# Minibinder variants against an Asgard glycosyl transferase family 28 protein

The target is a glycosyl transferase family 28 C-terminal domain-containing protein from the Asgard group, possibly just one domain of it.

Target sequence: METPFRENSWSSIWRSITLIFVTVGTAHFDPLIQKMDELSKTGELNESIIGQIGRGTYIPKYFRYFRFLKHLNRAYDKASVIVSTGGAGTTMECVTRGLKLVVIENTTLMEGHQAQLLREMEKRGHLIWCKNLDKIAASIEEAKKKTFTKFTTDDNLATKYIRELLENQQH

Starting binder, 68 residues: NMREIFKKMLTILFLAYLKRHTASKAKIRKMQKEVENLIDELAREGHKDFAKFLKILVKIHFKNILNQ

Folding the sequences together gives this model.
């Protein structure tokens, strides 16, 4: 049942379906991965899940996973909803593309500025901030129905450069 | 580590941009100082030329915000 997701697995998964992409980035947030595993087991989400578990120790049993990939573009392109822990890199990638993003706070890694960023993005319609894991399924359903506002900016040379540095360090 | 410094910098840079019309100039300047302090950590770890380059980019970012 459990199979680690590898880069060469995309061809066998990407036939014609959408999926929920769950990511903790390069960090860890086992409670989220455990919750998504439970939802996958019960079939409640009615959609396949692919997970980036980063440095987490809980191994999902009911969806495929990976820790790190060179490029996440395919996961973003095929996701009906993205569930993330709210890191600035992942958040900006999703909101600049207008993707359906649900953020769940990672209390281990959350800082005051990160919470402020999520609040501002949610207010502007760029994401749904789920504050309680018990409501993650409902937040995913809301995200499927919601129209997300695309975030655009033309004069962020520093942010573009730093985003590129972070992307190159994922390898 | 360097990756965590970059993540913190990115968060603050975007937050300052998002709040450019609502936050006071004093608050924006405080955010700039926070980013510059993170860059100083890179310089202390031996990345002095890189830190100087990053400070130039960050200065431009905040100058653009403060002149709005």
């Amino acid at each position: 049942m459990e199979t680690p997701f590898r880069e060469n697995s995309w061809s066998s998964i990407w036939r014609s379906i959408t999926l929920i992409f769950v990511t903790v980035g390069t960090a860890h947030f086992d409670p989220l991965i455990q919750k998504m595993d439970e939802l996958s087991k019960t079939g409640e989400l009615n959609e396949s899940i692919i997970g980036q578990i980063g440095r987490g120790t809980y191994i999902p049993k009911y969806f495929r996973y990976f820790r790190f990939l060179k490029h996440l573009n395919r996961a973003y392109d095929k996701a009906s909803v993205i569930v993330s822990t709210g890191g600035a890199g992942t958040t900006m990638e999703c909101v600049t593309r207008g993707l359906k993003l649900v953020v769940i706070e990672n209390t281990t890694l959350m800082e005051g500025h990160q919470a402020q960023l999520l609040r501002e993005m949610e207010k502007r319609g760029h994401l749904i901030w789920c504050k309680n894991l018990d409501k993650i399924a409902a937040s995913i359903e809301e995200a499927k129905k919601k129209t997300f506002t695309k975030f655009t900016t033309d004069d962020n040379l520093a942010t573009k450069y730093i985003r590129e540095l972070l992307e190159n360090q994922q390898h | 580590n360097m990756r965590e410094i970059f993540k913190k910098m990115l968060t603050i840079l975007f937050l300052a941009y998002l709040k450019r019309h609502t936050a006071s100039k004093a608050k924006i300047r405080k955010m700039q100082k926070e980013v510059e302090n993170l860059i100083d950590e890179l310089a202390r770890e031996g990345h002095k030329d890189f830190a100087k380059f990053l400070k130039i980019l960050v200065k431009i970012h905040f100058k653009n915000i403060l002149n709005q």

The site is largely helical. It includes a hydrophobic stretch at target Y161, I162, L165 and L166, a patch at A88 and M92, a mixed surface from H113 to R124, and a loop from F151 to N156. Binder helix 1 supplies most of the starting contacts, helix 2 reaches target H113, and helix 3 lies against target Y161 and its neighbours.

All structures and outcomes here are computed predictions, not measurements, and real binding may differ.

## L18->F

Binder L18, in helix 1, rests against target M121, R124 and F151, and its backbone hydrogen bonds to R124. With L18->F, the binder is expected to bind less tightly, so the starting design remains the current lead. No reliable pose emerges to explain this, though the rigid ring may be too bulky here.

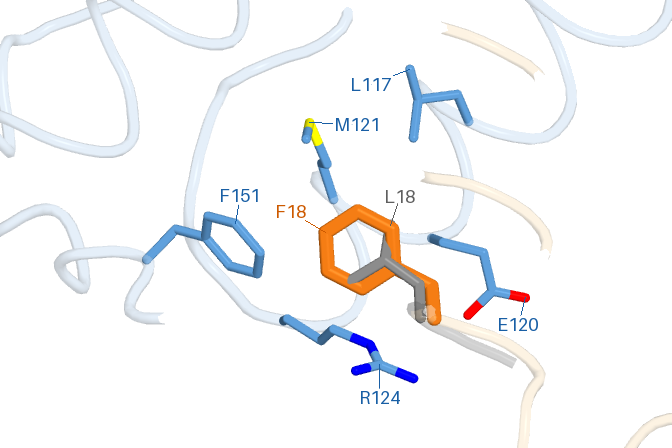
L18->F near target M121, R124 and F151, with the old side chain gray, the new one orange and target residues blue. Here and below, any dashes link polar atoms that lie close in one sampled model; only those that persist from model to model count as bonds in the text.

## K7->D

Binder K7, in helix 1, lies against target L166. The variant is predicted to associate far more readily than the current lead and takes its place. D7 hydrogen bonds to the backbone of target A88, and binder L13 gains contact with target A158. A short hydrogen bond acceptor probably suits this stretch of backbone better than a long, positive lysine.

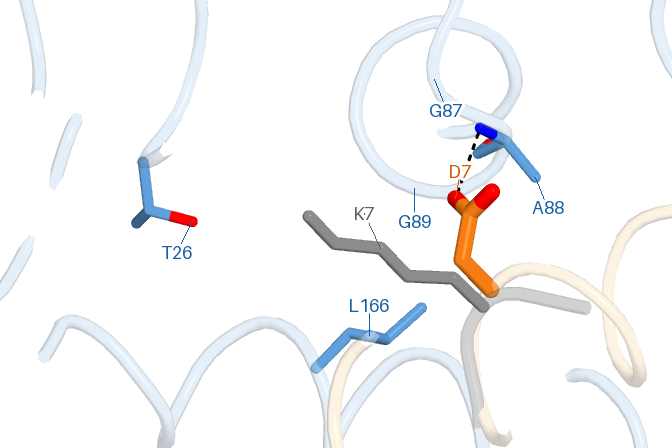
K7->D beside target G87, A88, G89 and L166.

## L13->K

Binder L13, in helix 1, touches target A158 and T159. The prediction is much looser binding than the current lead, and L13 stays. K13 forms a salt bridge with target D155, but despite other gains, binder M9 and L10 both lose target I162, and L10 also loses target R163. The ion pair apparently cannot repay the disturbed hydrophobic packing.

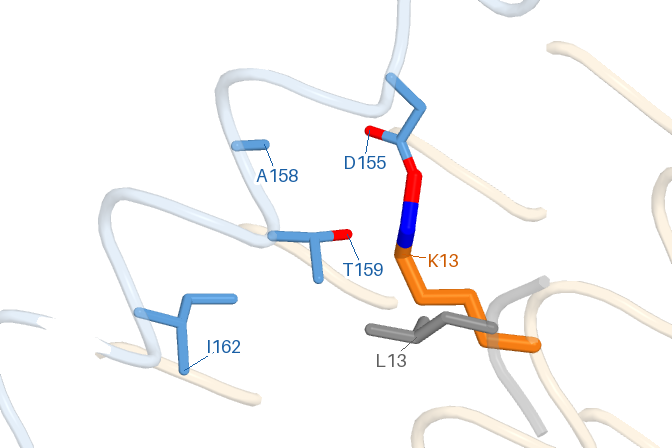
L13->K with target D155, A158, T159 and I162.

## I12->S and L54->V

Binder I12, in helix 1, contacts target H113, while L54, in helix 3, contacts target Y161. This pair is modelled to bind the target far worse and is dropped. S12 only grazes target H113, and V54 meets target I162 instead of Y161. Both substitutions remove nonpolar surface, a plausible cost that cannot be assigned to either alone.

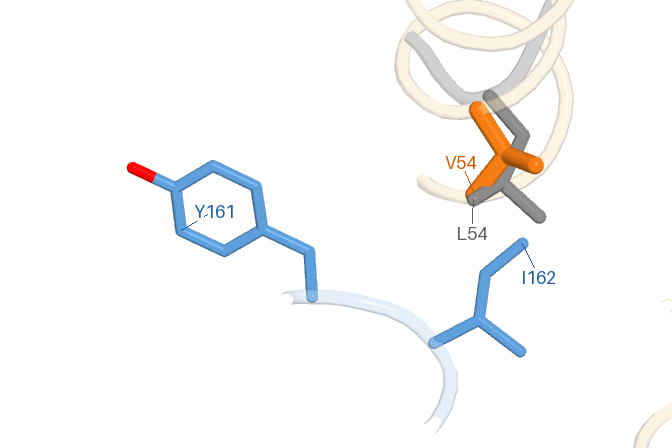
L54->V beside target Y161 and I162.

## F6->L and F50->I

Binder F6, in helix 1, sits against target L165 and L166, and F50, in helix 3, against target Y161 and L165. With both substitutions, the binder is expected to bind more tightly, and both carry forward. L6 keeps its partners and adds target I162, which binder L54 now also reaches. I50 retains only target L165. Smaller aliphatic side chains may fit this helix more closely, though their separate effects are unknown.

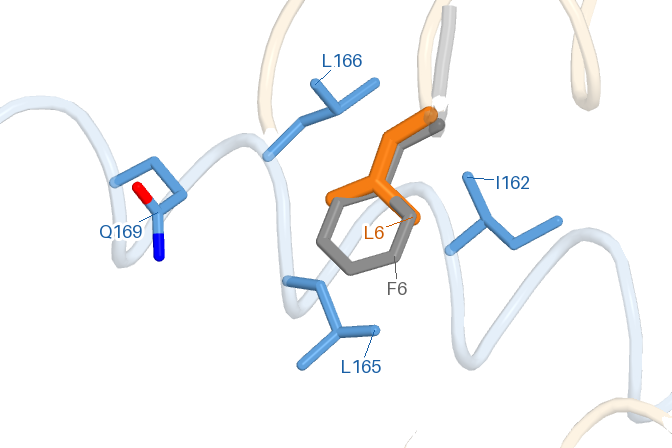
F6->L with target I162, L165 and L166.

## F14->V

Binder F14, in helix 1, now touches target M92 and L117. The variant is predicted to associate more readily and becomes the current lead. V14 keeps both partners, while binder R3 and D7 gain hydrogen bonds to the backbone of target Q170 and G89, respectively. Removing the ring may let helix 1 settle better.

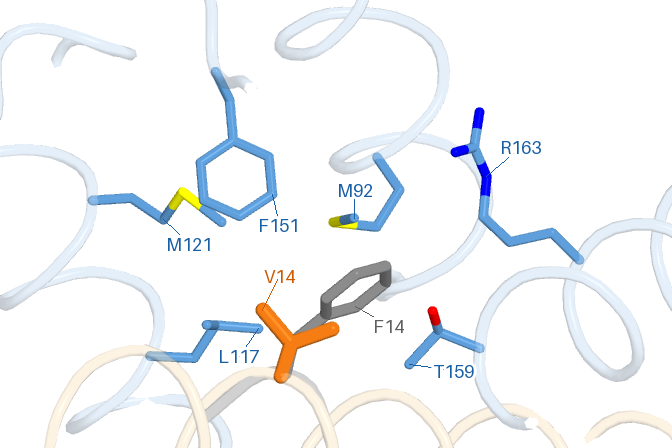
F14->V near target M92 and L117.

## Y17->H and R20->K

Binder Y17, in helix 1, leans on target F151 and T153 and hydrogen bonds to the latter. Binder R20, in a loop, has no lasting target contact. Predicted binding is on par with the current lead, which stays. H17 only brushes target N156, K20 remains unengaged, and binder L18 loses target M121. The tyrosine's contacts seem dispensable.

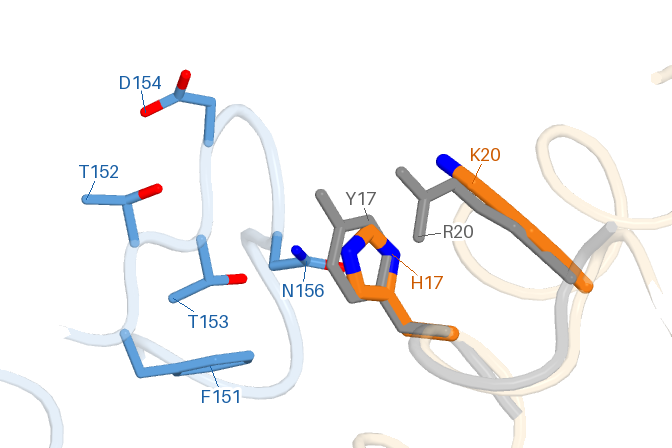
Y17->H and R20->K with target F151, T153 and N156.

## R3->T and M9->E

In helix 1, binder R3 touches target Q169 and hydrogen bonds to the Q170 backbone, while binder M9 touches target I162. This variant is modelled to bind far worse and is set aside. Neither new residue holds a contact, the pose shifts, and binder L6, D7 and L13 lose interactions. Placing a charge near hydrophobic target I162 may be costly, but the loss of arginine could also contribute.

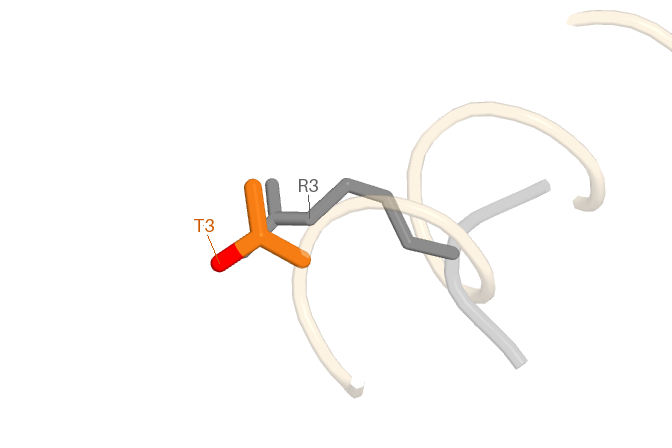
R3->T with the old binder laid onto the new pose and no target residue close enough to draw.

## R3->Y and Q32->E

Binder R3 engages target Q169 and Q170, whereas Q32, in helix 2, has no persistent target partner. With these substitutions, the binder is expected to bind about as tightly, and neither is kept. Y3 lies against target L166 and Q169, and E32 stays off the interface. Ring packing may offset the lost hydrogen bond.

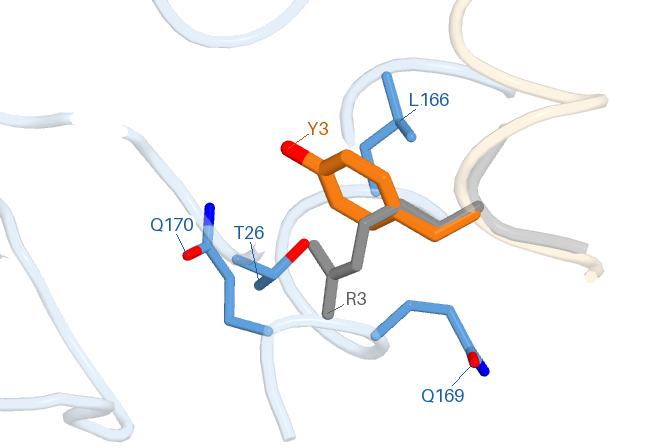
R3->Y near target L166, Q169 and Q170.

## V14->L and F53->V

Binder V14 contacts target M92 and L117, and F53, in helix 3, contacts target Y161. The variant is predicted to associate about as readily as the current lead, which is retained. Both positions keep their partners, although binder L10 loses target M92. Position 14 seems to accept either aliphatic residue, and position 53 appears not to need a ring.

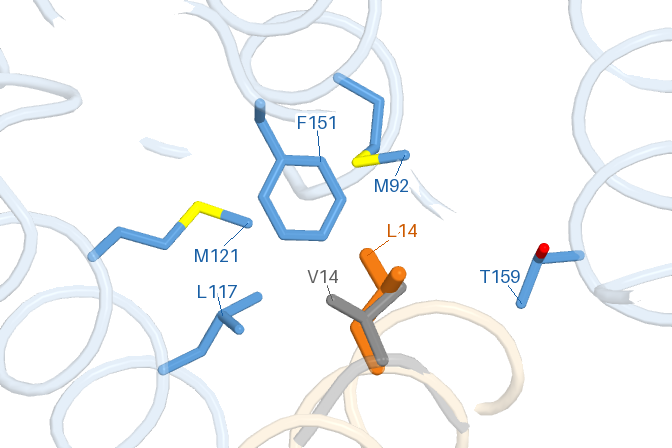
V14->L near target M92 and L117.

## F53->K and H61->E

In helix 3, binder F53 touches target Y161, and binder H61 hydrogen bonds to target N156. The computed outcome is binding comparable to the current lead, so neither substitution carries forward. K53 still meets target Y161, probably through its hydrocarbon stem. E61 hydrogen bonds to the backbone of target L157, A158 and T159, while binder L13 loses target T159. The cost of stripping water from a carboxylate may cancel the new bonds.

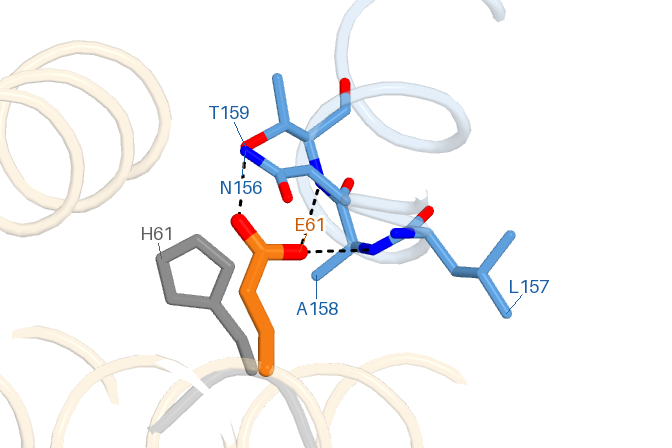
H61->E with target N156, L157, A158 and T159.

## K19->L

Binder K19, in helix 1, lies against target E120. The variant is modelled to bind about the same and is not adopted. L19 touches the same residue, suggesting that the lysine's charge adds little.

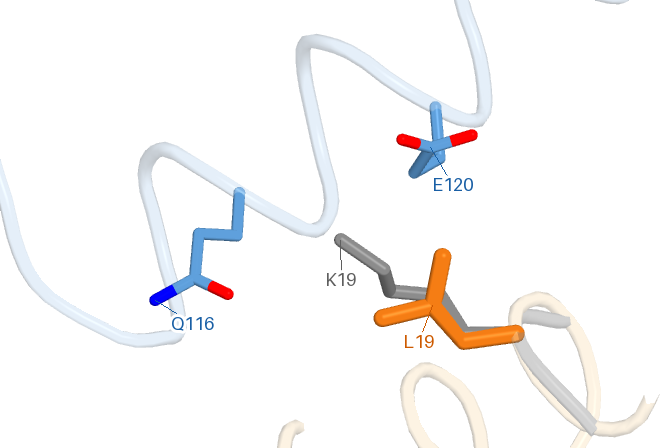
K19->L beside target Q116 and E120.

## T11->N

Binder T11, in helix 1, contacts target H113 and L117. With T11->N, the binder is expected to bind roughly as tightly, and T11 stays. N11 keeps both partners, reaches target A88 and hydrogen bonds to the target H113 backbone. Binder H61 loses its bond to target N156, so gain and loss may balance.

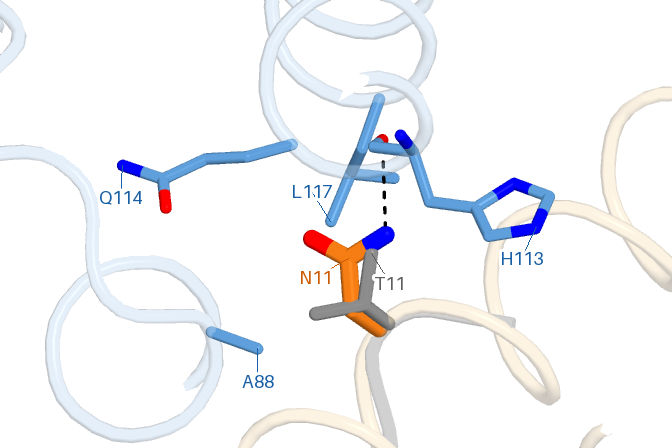
T11->N with target A88, H113 and L117.

## L13->I and L54->I

Binder L13 touches target T159, and binder L54 touches target Y161 and I162. The variant is predicted to associate about as readily as the current lead and does not replace it. I13 moves to target A158, while I54 keeps both partners. Preserving size and hydrophobicity probably explains the tolerance.

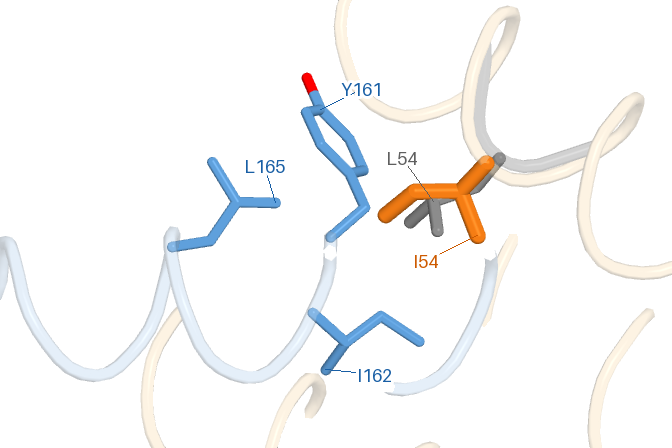
L54->I near target Y161, I162 and L165.

## L10->A

Binder L10, in helix 1, nestles among target A88, M92, T159, I162 and R163. The prediction is looser binding than the current lead, so leucine stays. A10 scarcely reaches target A88 and I162, and binder D7 loses its bond to target G89. The methyl group likely leaves a gap in the middle of the interface.

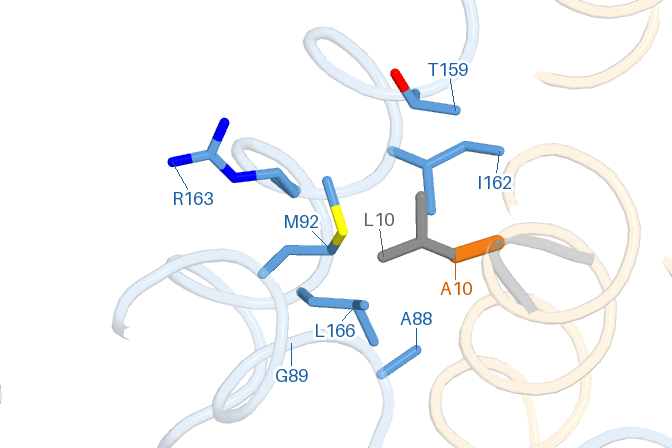
L10->A among target A88, M92, T159, I162 and R163.

## D7->N

Binder D7 sits against target G87 and A88 and hydrogen bonds to the backbone of A88 and G89. The variant is modelled to bind about the same, and D7 is retained. N7 preserves both bonds and touches target L166. Because a neutral amide serves as well, hydrogen bonding probably matters more here than negative charge.

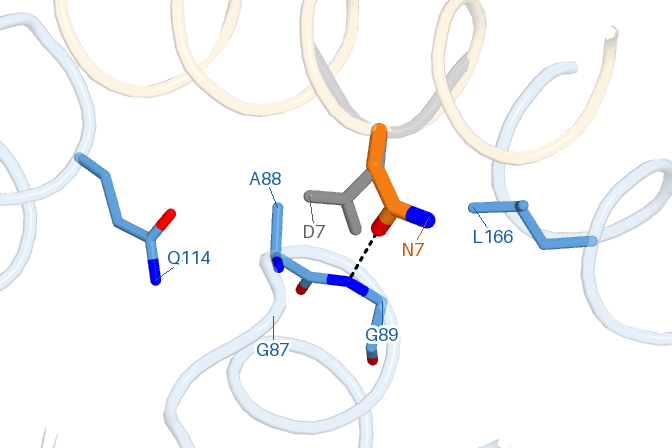
D7->N beside target A88, G89 and L166.

## L15->T and H61->S

Binder L15, in helix 1, rests on target H113 and Q116, and binder H61 bonds to target N156. With this pair, the binder is expected to bind about as tightly, leaving the current lead unchanged. T15 hydrogen bonds to the target H113 backbone, and S61 keeps the bond to target N156. Small polar residues seem adequate at both positions when they find partners.

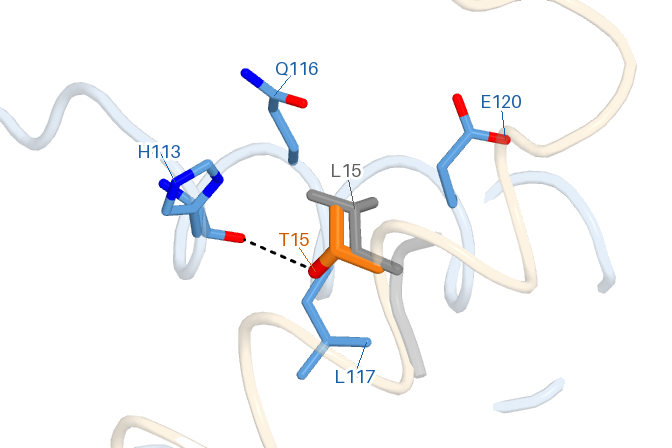
L15->T near target H113 and Q116.

## L18->W and K19->R

Binder L18 contacts target M121, R124 and F151, and binder K19 contacts target E120. The variant is predicted to associate far less readily than the current lead and is dropped. W18 additionally reaches target L117 and E120, and R19 hydrogen bonds to target Q116. However, the backbone bond to target R124 disappears, binder D7 loses its bond to target A88, and binder Y17 loses target F151. Crowding at position 18 would agree with L18->F, although R19 may share responsibility.

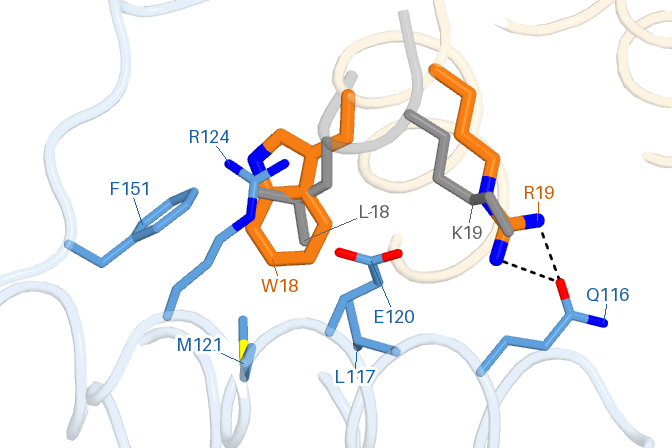
L18->W and K19->R with target Q116, E120, M121, R124 and F151.

## Y17->S

Binder Y17 lies against target F151 and T153, hydrogen bonding to T153. Computed binding is on par with the current lead, which stands. S17 only skims target T153 and D155. Binder R20 gains a salt bridge to target D155, possibly compensating, while binder H61 loses its bond to target N156.

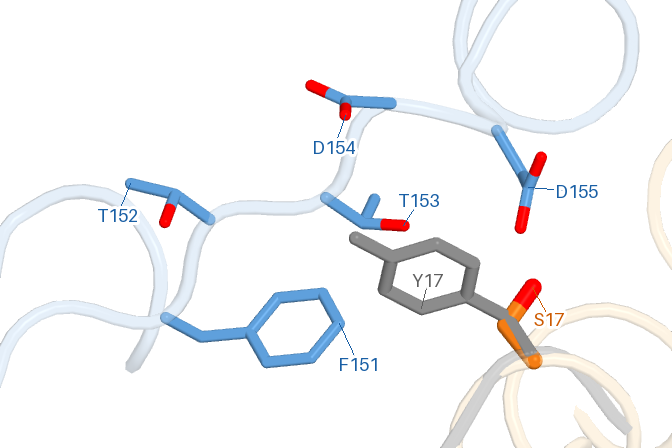
Y17->S near target F151, T153 and D155.

## The design with F6->L, K7->D, F14->V and F50->I

The best design overall carries these four substitutions. It is predicted to bind far better than the start, and its interface is modelled with confidence.

Final sequence: NMREILDKMLTILVLAYLKRHTASKAKIRKMQKEVENLIDELAREGHKDIAKFLKILVKIHFKNILNQ

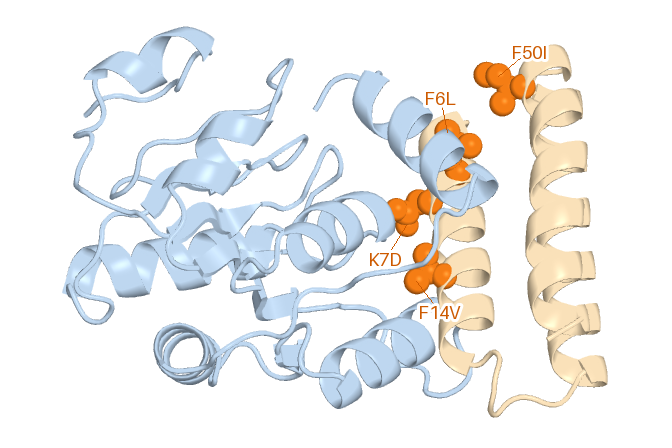
The final complex, with the target pale blue, the binder pale orange and side chains that differ from the start as orange spheres.

## What this target wants from a binder

The predictions favor a short hydrogen bond acceptor, aspartate or asparagine, at binder position 7, facing the backbone of target A88 and G89. Along the same helix, they favor medium-sized aliphatic residues: leucine at 10 between target M92 and I162, leucine or isoleucine at 13, valine or leucine at 14, and leucine at 18 against target M121 and F151.

Evidence from paired substitutions is less specific. It supports binder L6 and I50 against target L165, leucine or isoleucine at 54, and keeping binder M9 and I12 hydrophobic. Binder positions 11, 15, 17, 19, 53 and 61 tolerate the replacements tried, and position 3 accepts tyrosine.

The predictions disfavor lysine at binder positions 7 and 13, alanine at 10, and aromatic bulk at 14 and 18, as well as the pairs I12->S with L54->V and R3->T with M9->E. New hydrogen bonds or salt bridges do not by themselves improve predicted binding, so each is best weighed against the contacts lost elsewhere.